User: The target is a barrier-to-autointegration factor-like protein from Amblyomma.

Target sequence: MWRGAGGSNGSERHHSLGAVAERGSSRSHRVPCKYPCLEKPAMSTTSEKHRNFVSEPMGDKDVTDIAGIDGDLGTRMKDKGFDKAYIVVGKFLVTGRNRDEFIPWLKDVGGANDEQAEACFQCLNEYCREFC

Starting nanobody, numbered sequentially like the target: EVQLQASGGGFVQPGGSLRLSCAASGADFKVVAMGWFRQAPGKEREFVSAIIVPGEELHYYADSVKGRFTISRDNSKNTVYLQMNSLRAEDTATYYCAWVLFNPGGGVYLYWGQGTQVTVSS

Predicted complex (target, then binder):
Amino acid sequence: MWRGAGGSNGSERHHSLGAVAERGSSRSHRVPCKYPCLEKPAMSTTSEKHRNFVSEPMGDKDVTDIAGIDGDLGTRMKDKGFDKAYIVVGKFLVTGRNRDEFIPWLKDVGGANDEQAEACFQCLNEYCREFC
Amino acid sequence: EVQLQASGGGFVQPGGSLRLSCAASGADFKVVAMGWFRQAPGKEREFVSAIIVPGEELHYYADSVKGRFTISRDNSKNTVYLQMNSLRAEDTATYYCAWVLFNPGGGVYLYWGQGTQVTVSS
Repeated sequence: MWRGAGGSNGSERHHSLGAVAERGSSRSHRVPCKYPCLEKPAMSTTSEKHRNFVSEPMGDKDVTDIAGIDGDLGTRMKDKGFDKAYIVVGKFLVTGRNRDEFIPWLKDVGGANDEQAEACFQCLNEYCREFC
Repeated sequence: EVQLQASGGGFVQPGGSLRLSCAASGADFKVVAMGWFRQAPGKEREFVSAIIVPGEELHYYADSVKGRFTISRDNSKNTVYLQMNSLRAEDTATYYCAWVLFNPGGGVYLYWGQGTQVTVSS
């Protein structure tokens, strides 16, 4: 059984989520191209790793099952005691799901780069909407 | 069923000290983390300090309290503490303890204690 702490800060998406995602010229998702794939920015796609992690309760999964955490980063995190995904989720929760607390920490604890830290944060944030 | 009992709040002058305690009781769960948050009137609840238990026990603090507050725990009493020194008016808030527990069914859940009031004023 899971219970999520509701509420996200207004800064989480800069007023758009779906946000700022207000299409400029119209709320139409159609353009001259017959296939909308040319209009869909890749920014809406997530990695397979992300989709797999958020699709079910994490159980006893390894830290490297979280999006953004590759084998090298995962090894460094394991050296600091973060060998299971649930420990990283615990850190995320006990500091309030706060981006400004989590991302710097992930960079410090394992040497994550900006892209890895962002991917990890988004993965945990989405996971916890369903399972925390 | 897990229950968290927080205590130790009170009224104190600036520069003073208080020690908060939060004991957990109930079913057997694996403890992942313990922490403290606070909420002043009209503001959002904010992180204060936490311990991450598995492995090396790592301690974390919000910038606003580093050097003044110390988090600790007593595993034999299932209790987390927050020693608050050099208190300032801006530390006035309701303080909440929070525990993150791992349930063998695969869940990690954050549980909250009742708040305890800390008031720092002349």

Advisor: Every structure and binding outcome here comes from prediction, and none is measured.

User: What happens on changing the binder's proline 54 to alanine? It sits in CDR2, against the target's Ile87.

Advisor: The change is predicted to boost binding, and this design becomes the reference. Ala54 rests against the target's loop residues Gly81 and Phe82 instead. A small side chain without proline's ring probably lets CDR2 settle against that loop.

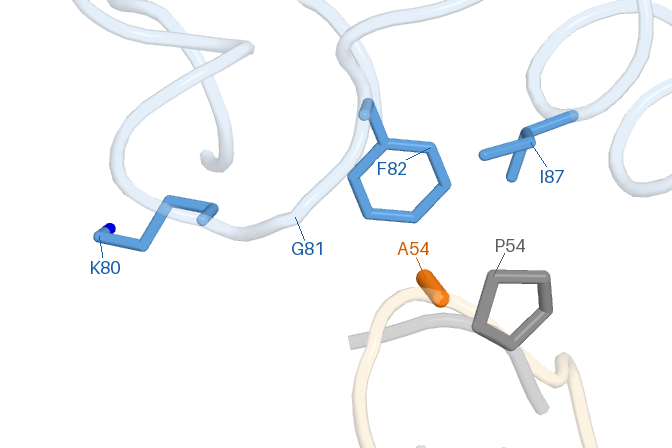
Proline 54 to alanine near the target's Gly81, Phe82 and Ile87, with the old side chain gray, the new one orange and target residues blue. These views use one predicted model apiece and draw its polar contacts as dashes; the text counts only contacts that most of the models share.

User: What about alanine 33 to leucine, in CDR1? The alanine touches Val94 on a target helix.

Advisor: Predicted binding diminishes sharply, so the reference stays. Leu33 still touches Val94, but the pose shifts. Despite new contacts with the target's Ile87 and Phe131, the binder's framework residues Phe37 and Phe47 lose the target's Thr95, and Phe37 also loses Gly96. The larger side chain seems to wedge the surfaces apart.

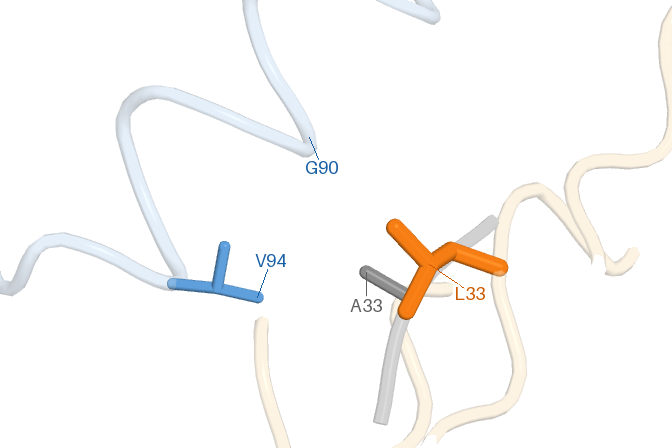
Alanine 33 to leucine, with the target's Gly90 and Val94.

User: Also in CDR1, the binder's Val32 lies against the target's Tyr86. How does valine 32 to asparagine fare?

Advisor: It is predicted to diminish binding and is dropped. Asn32 hydrogen-bonds to the backbone of Tyr86, the pose moves, and the binder's Val100 loses the target's Gly90. A polar group pays to shed its water, and the new bond may not make up for the lost nonpolar contact.

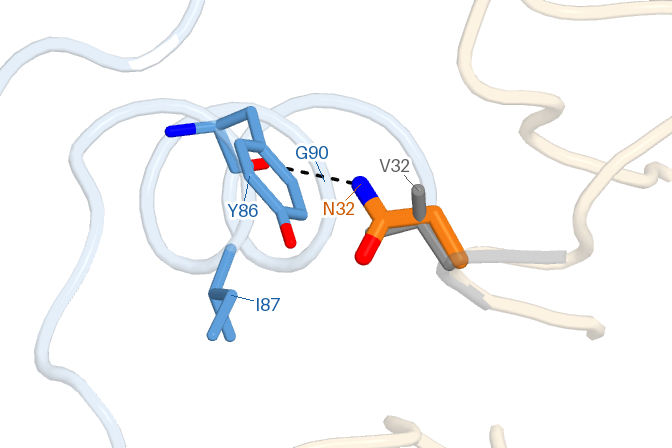
Valine 32 to asparagine, with the target's Tyr86, Ile87 and Gly90.

User: In CDR3, Phe102 contacts the target's Gly59 and Tyr86. What does phenylalanine 102 to arginine do?

Advisor: A boost in binding is predicted, making this the reference, with Ala54 and Arg102. The arginine keeps the Tyr86 contact, hydrogen-bonds to the Gly59 backbone and forms a salt bridge with the target's Asp60. The binder's Val100 and Val108 lose the target's Gly90 and Val89, respectively. The gain plausibly comes from offering this loop a hydrogen-bond donor, which phenylalanine's side chain lacks.

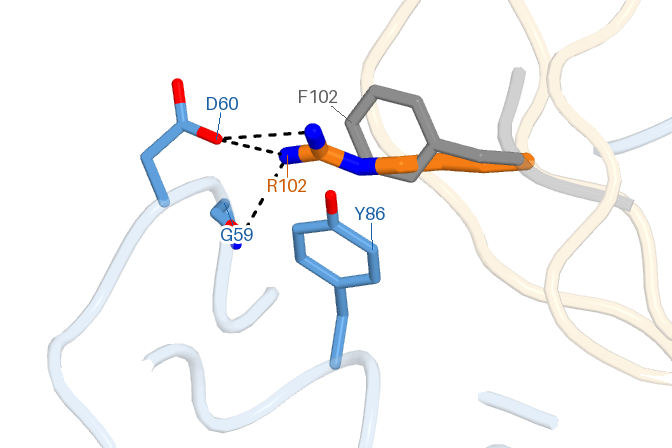
Phenylalanine 102 to arginine, with the target's Gly59, Asp60 and Tyr86 and the old binder laid onto the new pose.

User: And glycine 55 to serine? This CDR2 glycine only grazes the target's Gly81.

Advisor: Predicted binding is about the same, and the reference stands. The pose shifts, but Ser55 is just as marginal a neighbor of Gly81. The position is probably too peripheral for a small addition to matter.

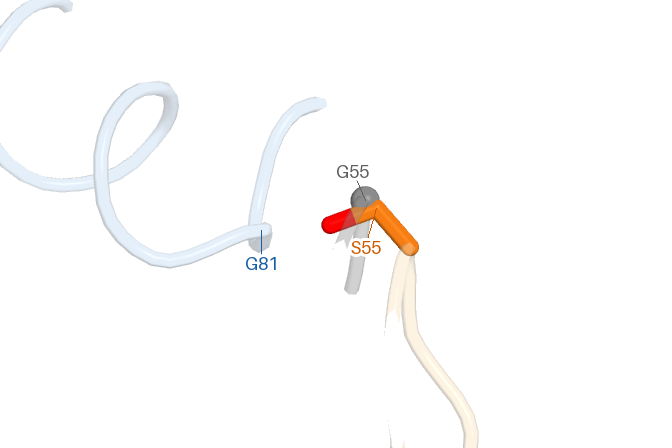
Glycine 55 to serine, with the target's Gly81.

User: Lys30 in CDR1 hydrogen-bonds to the target's Tyr86. What comes of lysine 30 to arginine?

Advisor: The change is predicted to leave binding essentially level, so the lysine stays. Arg30 makes no lasting contact with the target. That suggests the original bond contributes little, as is common where water competes for a flexible side chain.

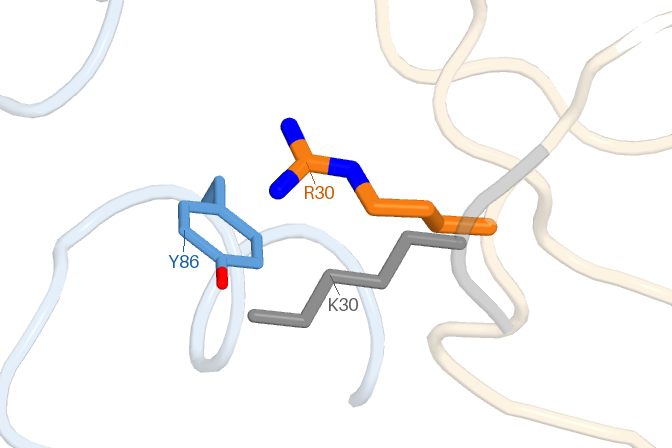
Lysine 30 to arginine, with the target's Tyr86.

User: What about valine 100 to isoleucine, in CDR3? The valine sits against the target's Leu93 and Val94.

Advisor: This is predicted to diminish binding greatly and is not kept. Ile100 touches the same residues, but the binder shifts and its Phe47 loses the target's Thr95. The fit against this helix appears too snug for even one more carbon.

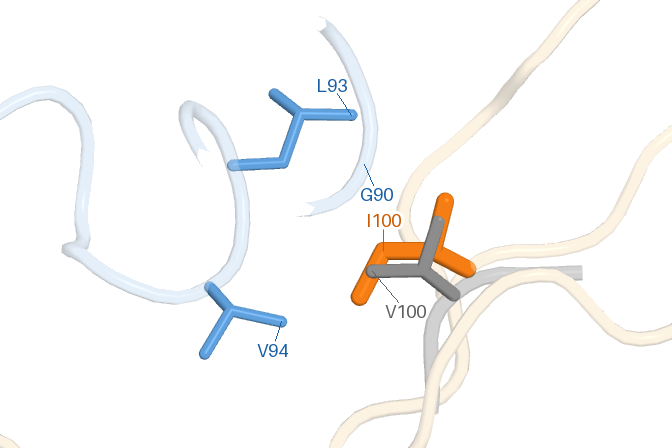
Valine 100 to isoleucine, with the target's Gly90, Leu93 and Val94.

User: Ile52 in CDR2 touches the target's Phe82 and Lys91. How does isoleucine 52 to valine compare?

Advisor: Here the prediction is a boost in binding, and Val52 joins Ala54 and Arg102 in the reference. It touches the same target residues, so the contacts don't explain the gain. Valine may fit more comfortably while remaining long enough to reach them.

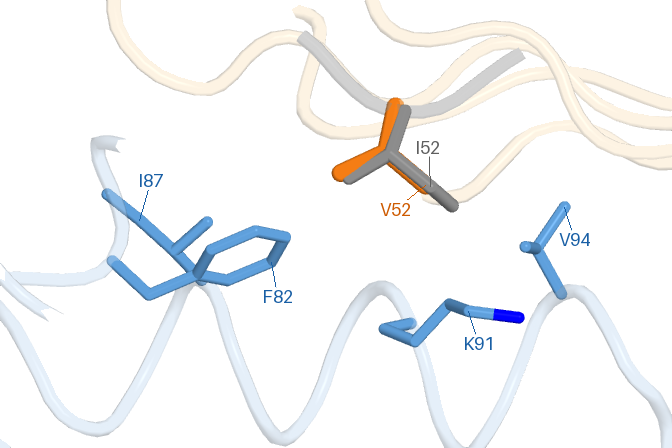
Isoleucine 52 to valine, with the target's Phe82, Ile87, Lys91 and Val94.

User: What happens with glycine 35 to glutamate, in CDR1? The glycine just brushes the target's Val94.

Advisor: Binding is predicted to diminish steeply, and the glycine stays. Glu35 touches Val94 and forms a salt bridge with the target's Lys91, but the pose changes. Contacts appear with the target's Lys80, Gly81 and Ile87, while the binder's Ala33 loses Val94 and its Phe37 loses Thr95 and Gly96. Forcing a large, charged group into this nonpolar patch likely costs more than the salt bridge returns.

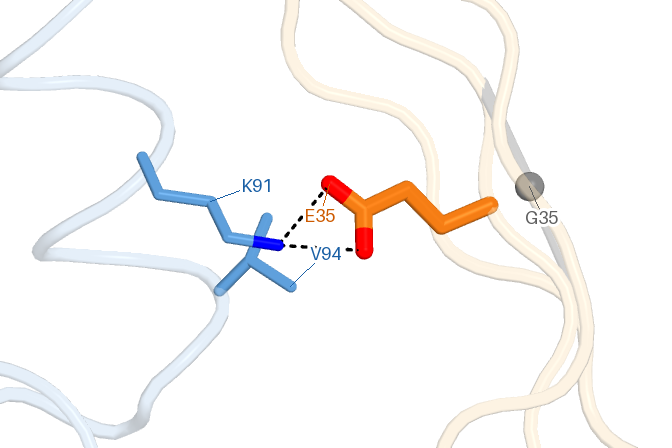
Glycine 35 to glutamate, with the target's Lys91 and Val94 and the old binder laid onto the new pose.

User: The binder's Arg102 engages the target's Gly59, Asp60 and Tyr86. What about arginine 102 to tyrosine?

Advisor: Predicted binding holds roughly steady, and the reference keeps arginine. Tyr102 lacks the salt bridge, but hydrogen-bonds to the Gly59 backbone and lies against Gly59 and Tyr86. The binder's Val108 also regains the target's Val89. Arginine and tyrosine share the hydrogen bond that phenylalanine lacks, so it may matter more than charge.

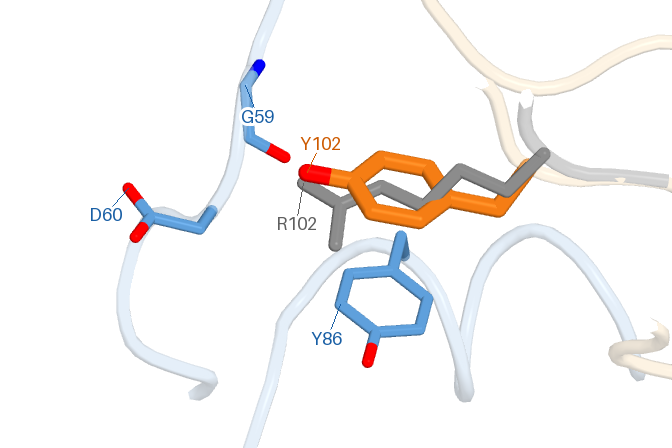
Arginine 102 to tyrosine, with the target's Gly59, Asp60 and Tyr86 and the old binder laid onto the new pose.

User: Back at the binder's Ala33, beside the target's Val94, what does alanine 33 to methionine do?

Advisor: It is predicted to diminish binding heavily and is discarded. Met33 touches the target's Val94 and Trp2, and the binder's Val108 reaches Val89. As with leucine, though, the pose shifts and the framework loses the target's Thr95 and Gly96. A flexible side chain fares like a branched one, which points to size as the problem.

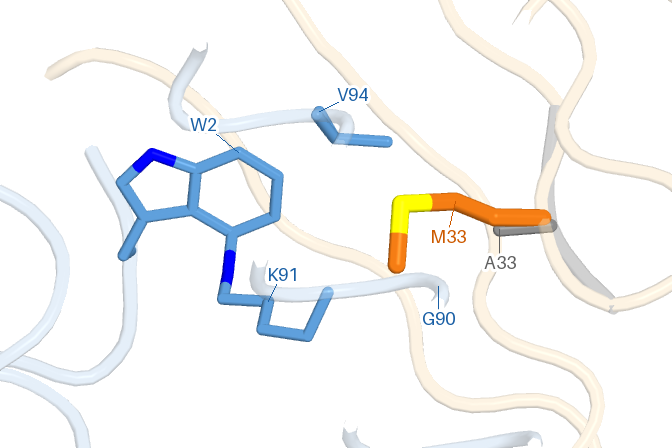
Alanine 33 to methionine, with the target's Trp2, Gly90, Lys91 and Val94 and the old binder laid onto the new pose.

User: Tyr109 in CDR3 touches the target's Cys132. How about tyrosine 109 to serine?

Advisor: No real change in binding is predicted, so the tyrosine remains. Ser109 has no consistent target contact, while the binder's Val108 picks up the target's Tyr86 and Val89. Either the ring contributes little or those contacts offset its loss.

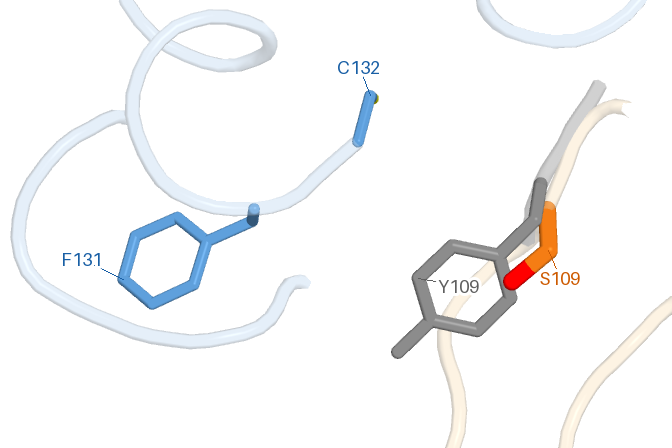
Tyrosine 109 to serine, with the target's Phe131 and Cys132.

User: The binder's Ala54 rests on the target's Gly81 and Phe82. What follows from alanine 54 to leucine?

Advisor: That is predicted to diminish binding by a wide margin, and alanine is retained. Leu54 keeps those contacts and adds the target's Ile87, but the binder's Val52 loses Phe82. With alanine ahead of both proline and leucine, extra bulk here probably holds the rest of CDR2 away from the target.

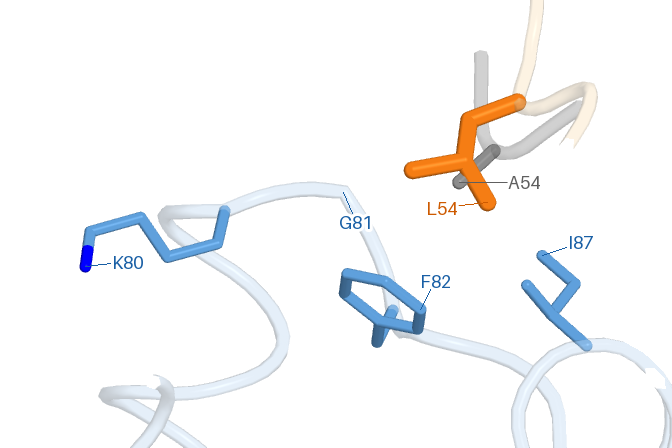
Alanine 54 to leucine, with the target's Lys80, Gly81, Phe82 and Ile87 and the old binder laid onto the new pose.

User: And alanine 50 to phenylalanine? This CDR2 alanine touches the target's Val94.

Advisor: The design is predicted to diminish binding severely, so the reference holds. Phe50 still meets Val94, and the binder's Val108 gains the target's Tyr86 and Val89. But in the shifted pose, the binder's Ala33 loses Val94, and its Phe37 and Phe47 lose Thr95. The ring likely fills space that Val94 needs.

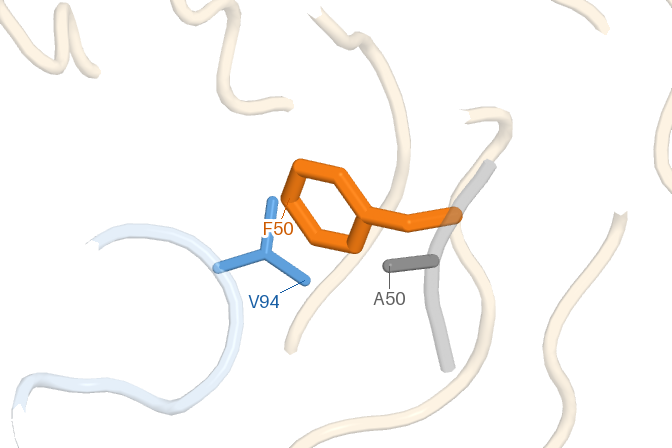
Alanine 50 to phenylalanine, with the target's Val94.

User: Leu110 in CDR3 makes only slight contact with the target's Leu93. What about leucine 110 to isoleucine?

Advisor: Binding is predicted to stay much as it is, and the change is not adopted. Ile110 sits more fully against Leu93, but this exchange of similar nonpolar side chains seems too marginal to matter.

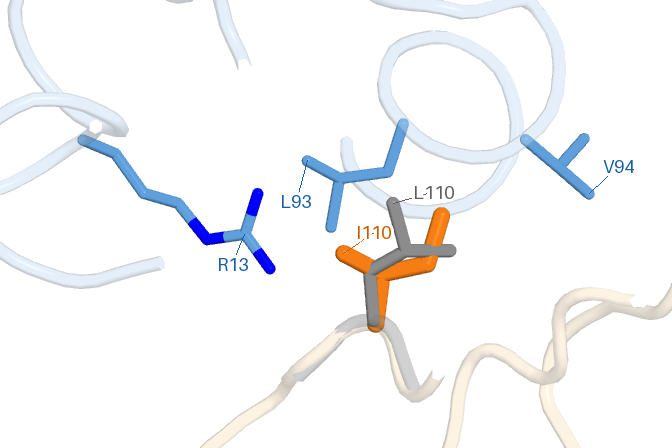
Leucine 110 to isoleucine, with the target's Arg13, Leu93 and Val94.

User: What does valine 100 to methionine do, where the binder's valine meets the target's Leu93 and Val94?

Advisor: Predicted binding diminishes drastically, and valine stays. The complex has no reliable modelled arrangement, so no new contacts can be assigned. Taken with isoleucine, the result suggests too little room for anything larger than valine.

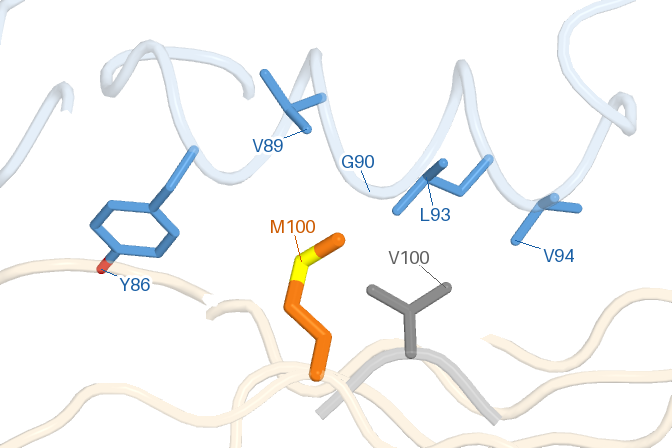
Valine 100 to methionine, with the target's Tyr86, Val89, Gly90, Leu93 and Val94.

User: The binder's Val52 touches the target's Phe82 and Lys91. How does valine 52 to alanine fare?

Advisor: It is predicted to diminish binding and is left out. Ala52 no longer holds any target contact, though the binder's Val108 gains the target's Tyr86. Alanine appears too short here and isoleucine a little too large.

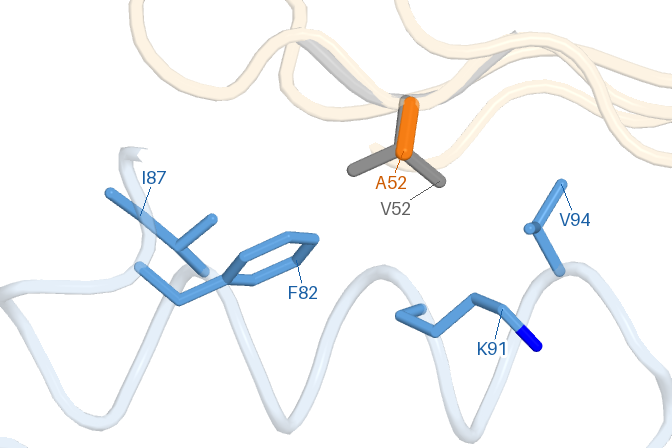
Valine 52 to alanine, with the target's Phe82, Ile87, Lys91 and Val94.

User: Which design is best overall?

Advisor: The one combining proline 54 to alanine, phenylalanine 102 to arginine and isoleucine 52 to valine. Together they are predicted to boost binding greatly over the start, with a confidently modelled interface.

Final sequence: EVQLQASGGGFVQPGGSLRLSCAASGADFKVVAMGWFRQAPGKEREFVSAIVVAGEELHYYADSVKGRFTISRDNSKNTVYLQMNSLRAEDTATYYCAWVLRNPGGGVYLYWGQGTQVTVSS

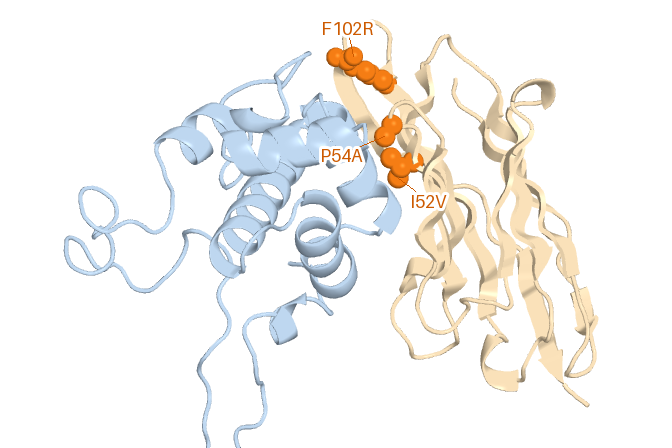
The whole final complex, with the target pale blue, the binder pale orange and side chains that differ from the start as orange spheres.

User: What does this target want from a binder?

Advisor: The predictions favor a close, mostly nonpolar fit around the target's Val94, with small side chains at binder positions 33, 35 and 50 and valine at 100. The framework completes this surface: the binder's Phe37 and Phe47 cover the target's Thr95, and its Tyr60 meets Lys91 and Trp105, though those binder positions are not varied here.

Near the target's Phe82, the predictions favor valine at binder position 52 and alanine at 54. Against the target's Tyr86, valine is preferred to asparagine at position 32. Position 102 does best with arginine or tyrosine, which can touch Tyr86 while hydrogen-bonding to the target's Gly59 backbone. Binder positions 30, 55, 109 and 110 tolerate the changes tried.

The things to avoid are added bulk around the target's Val94 or at binder position 54, a charged side chain at 35, and trimming 52 until it loses contact. In these predictions, a new contact or salt bridge does not pay when it displaces the framework from the target's Thr95.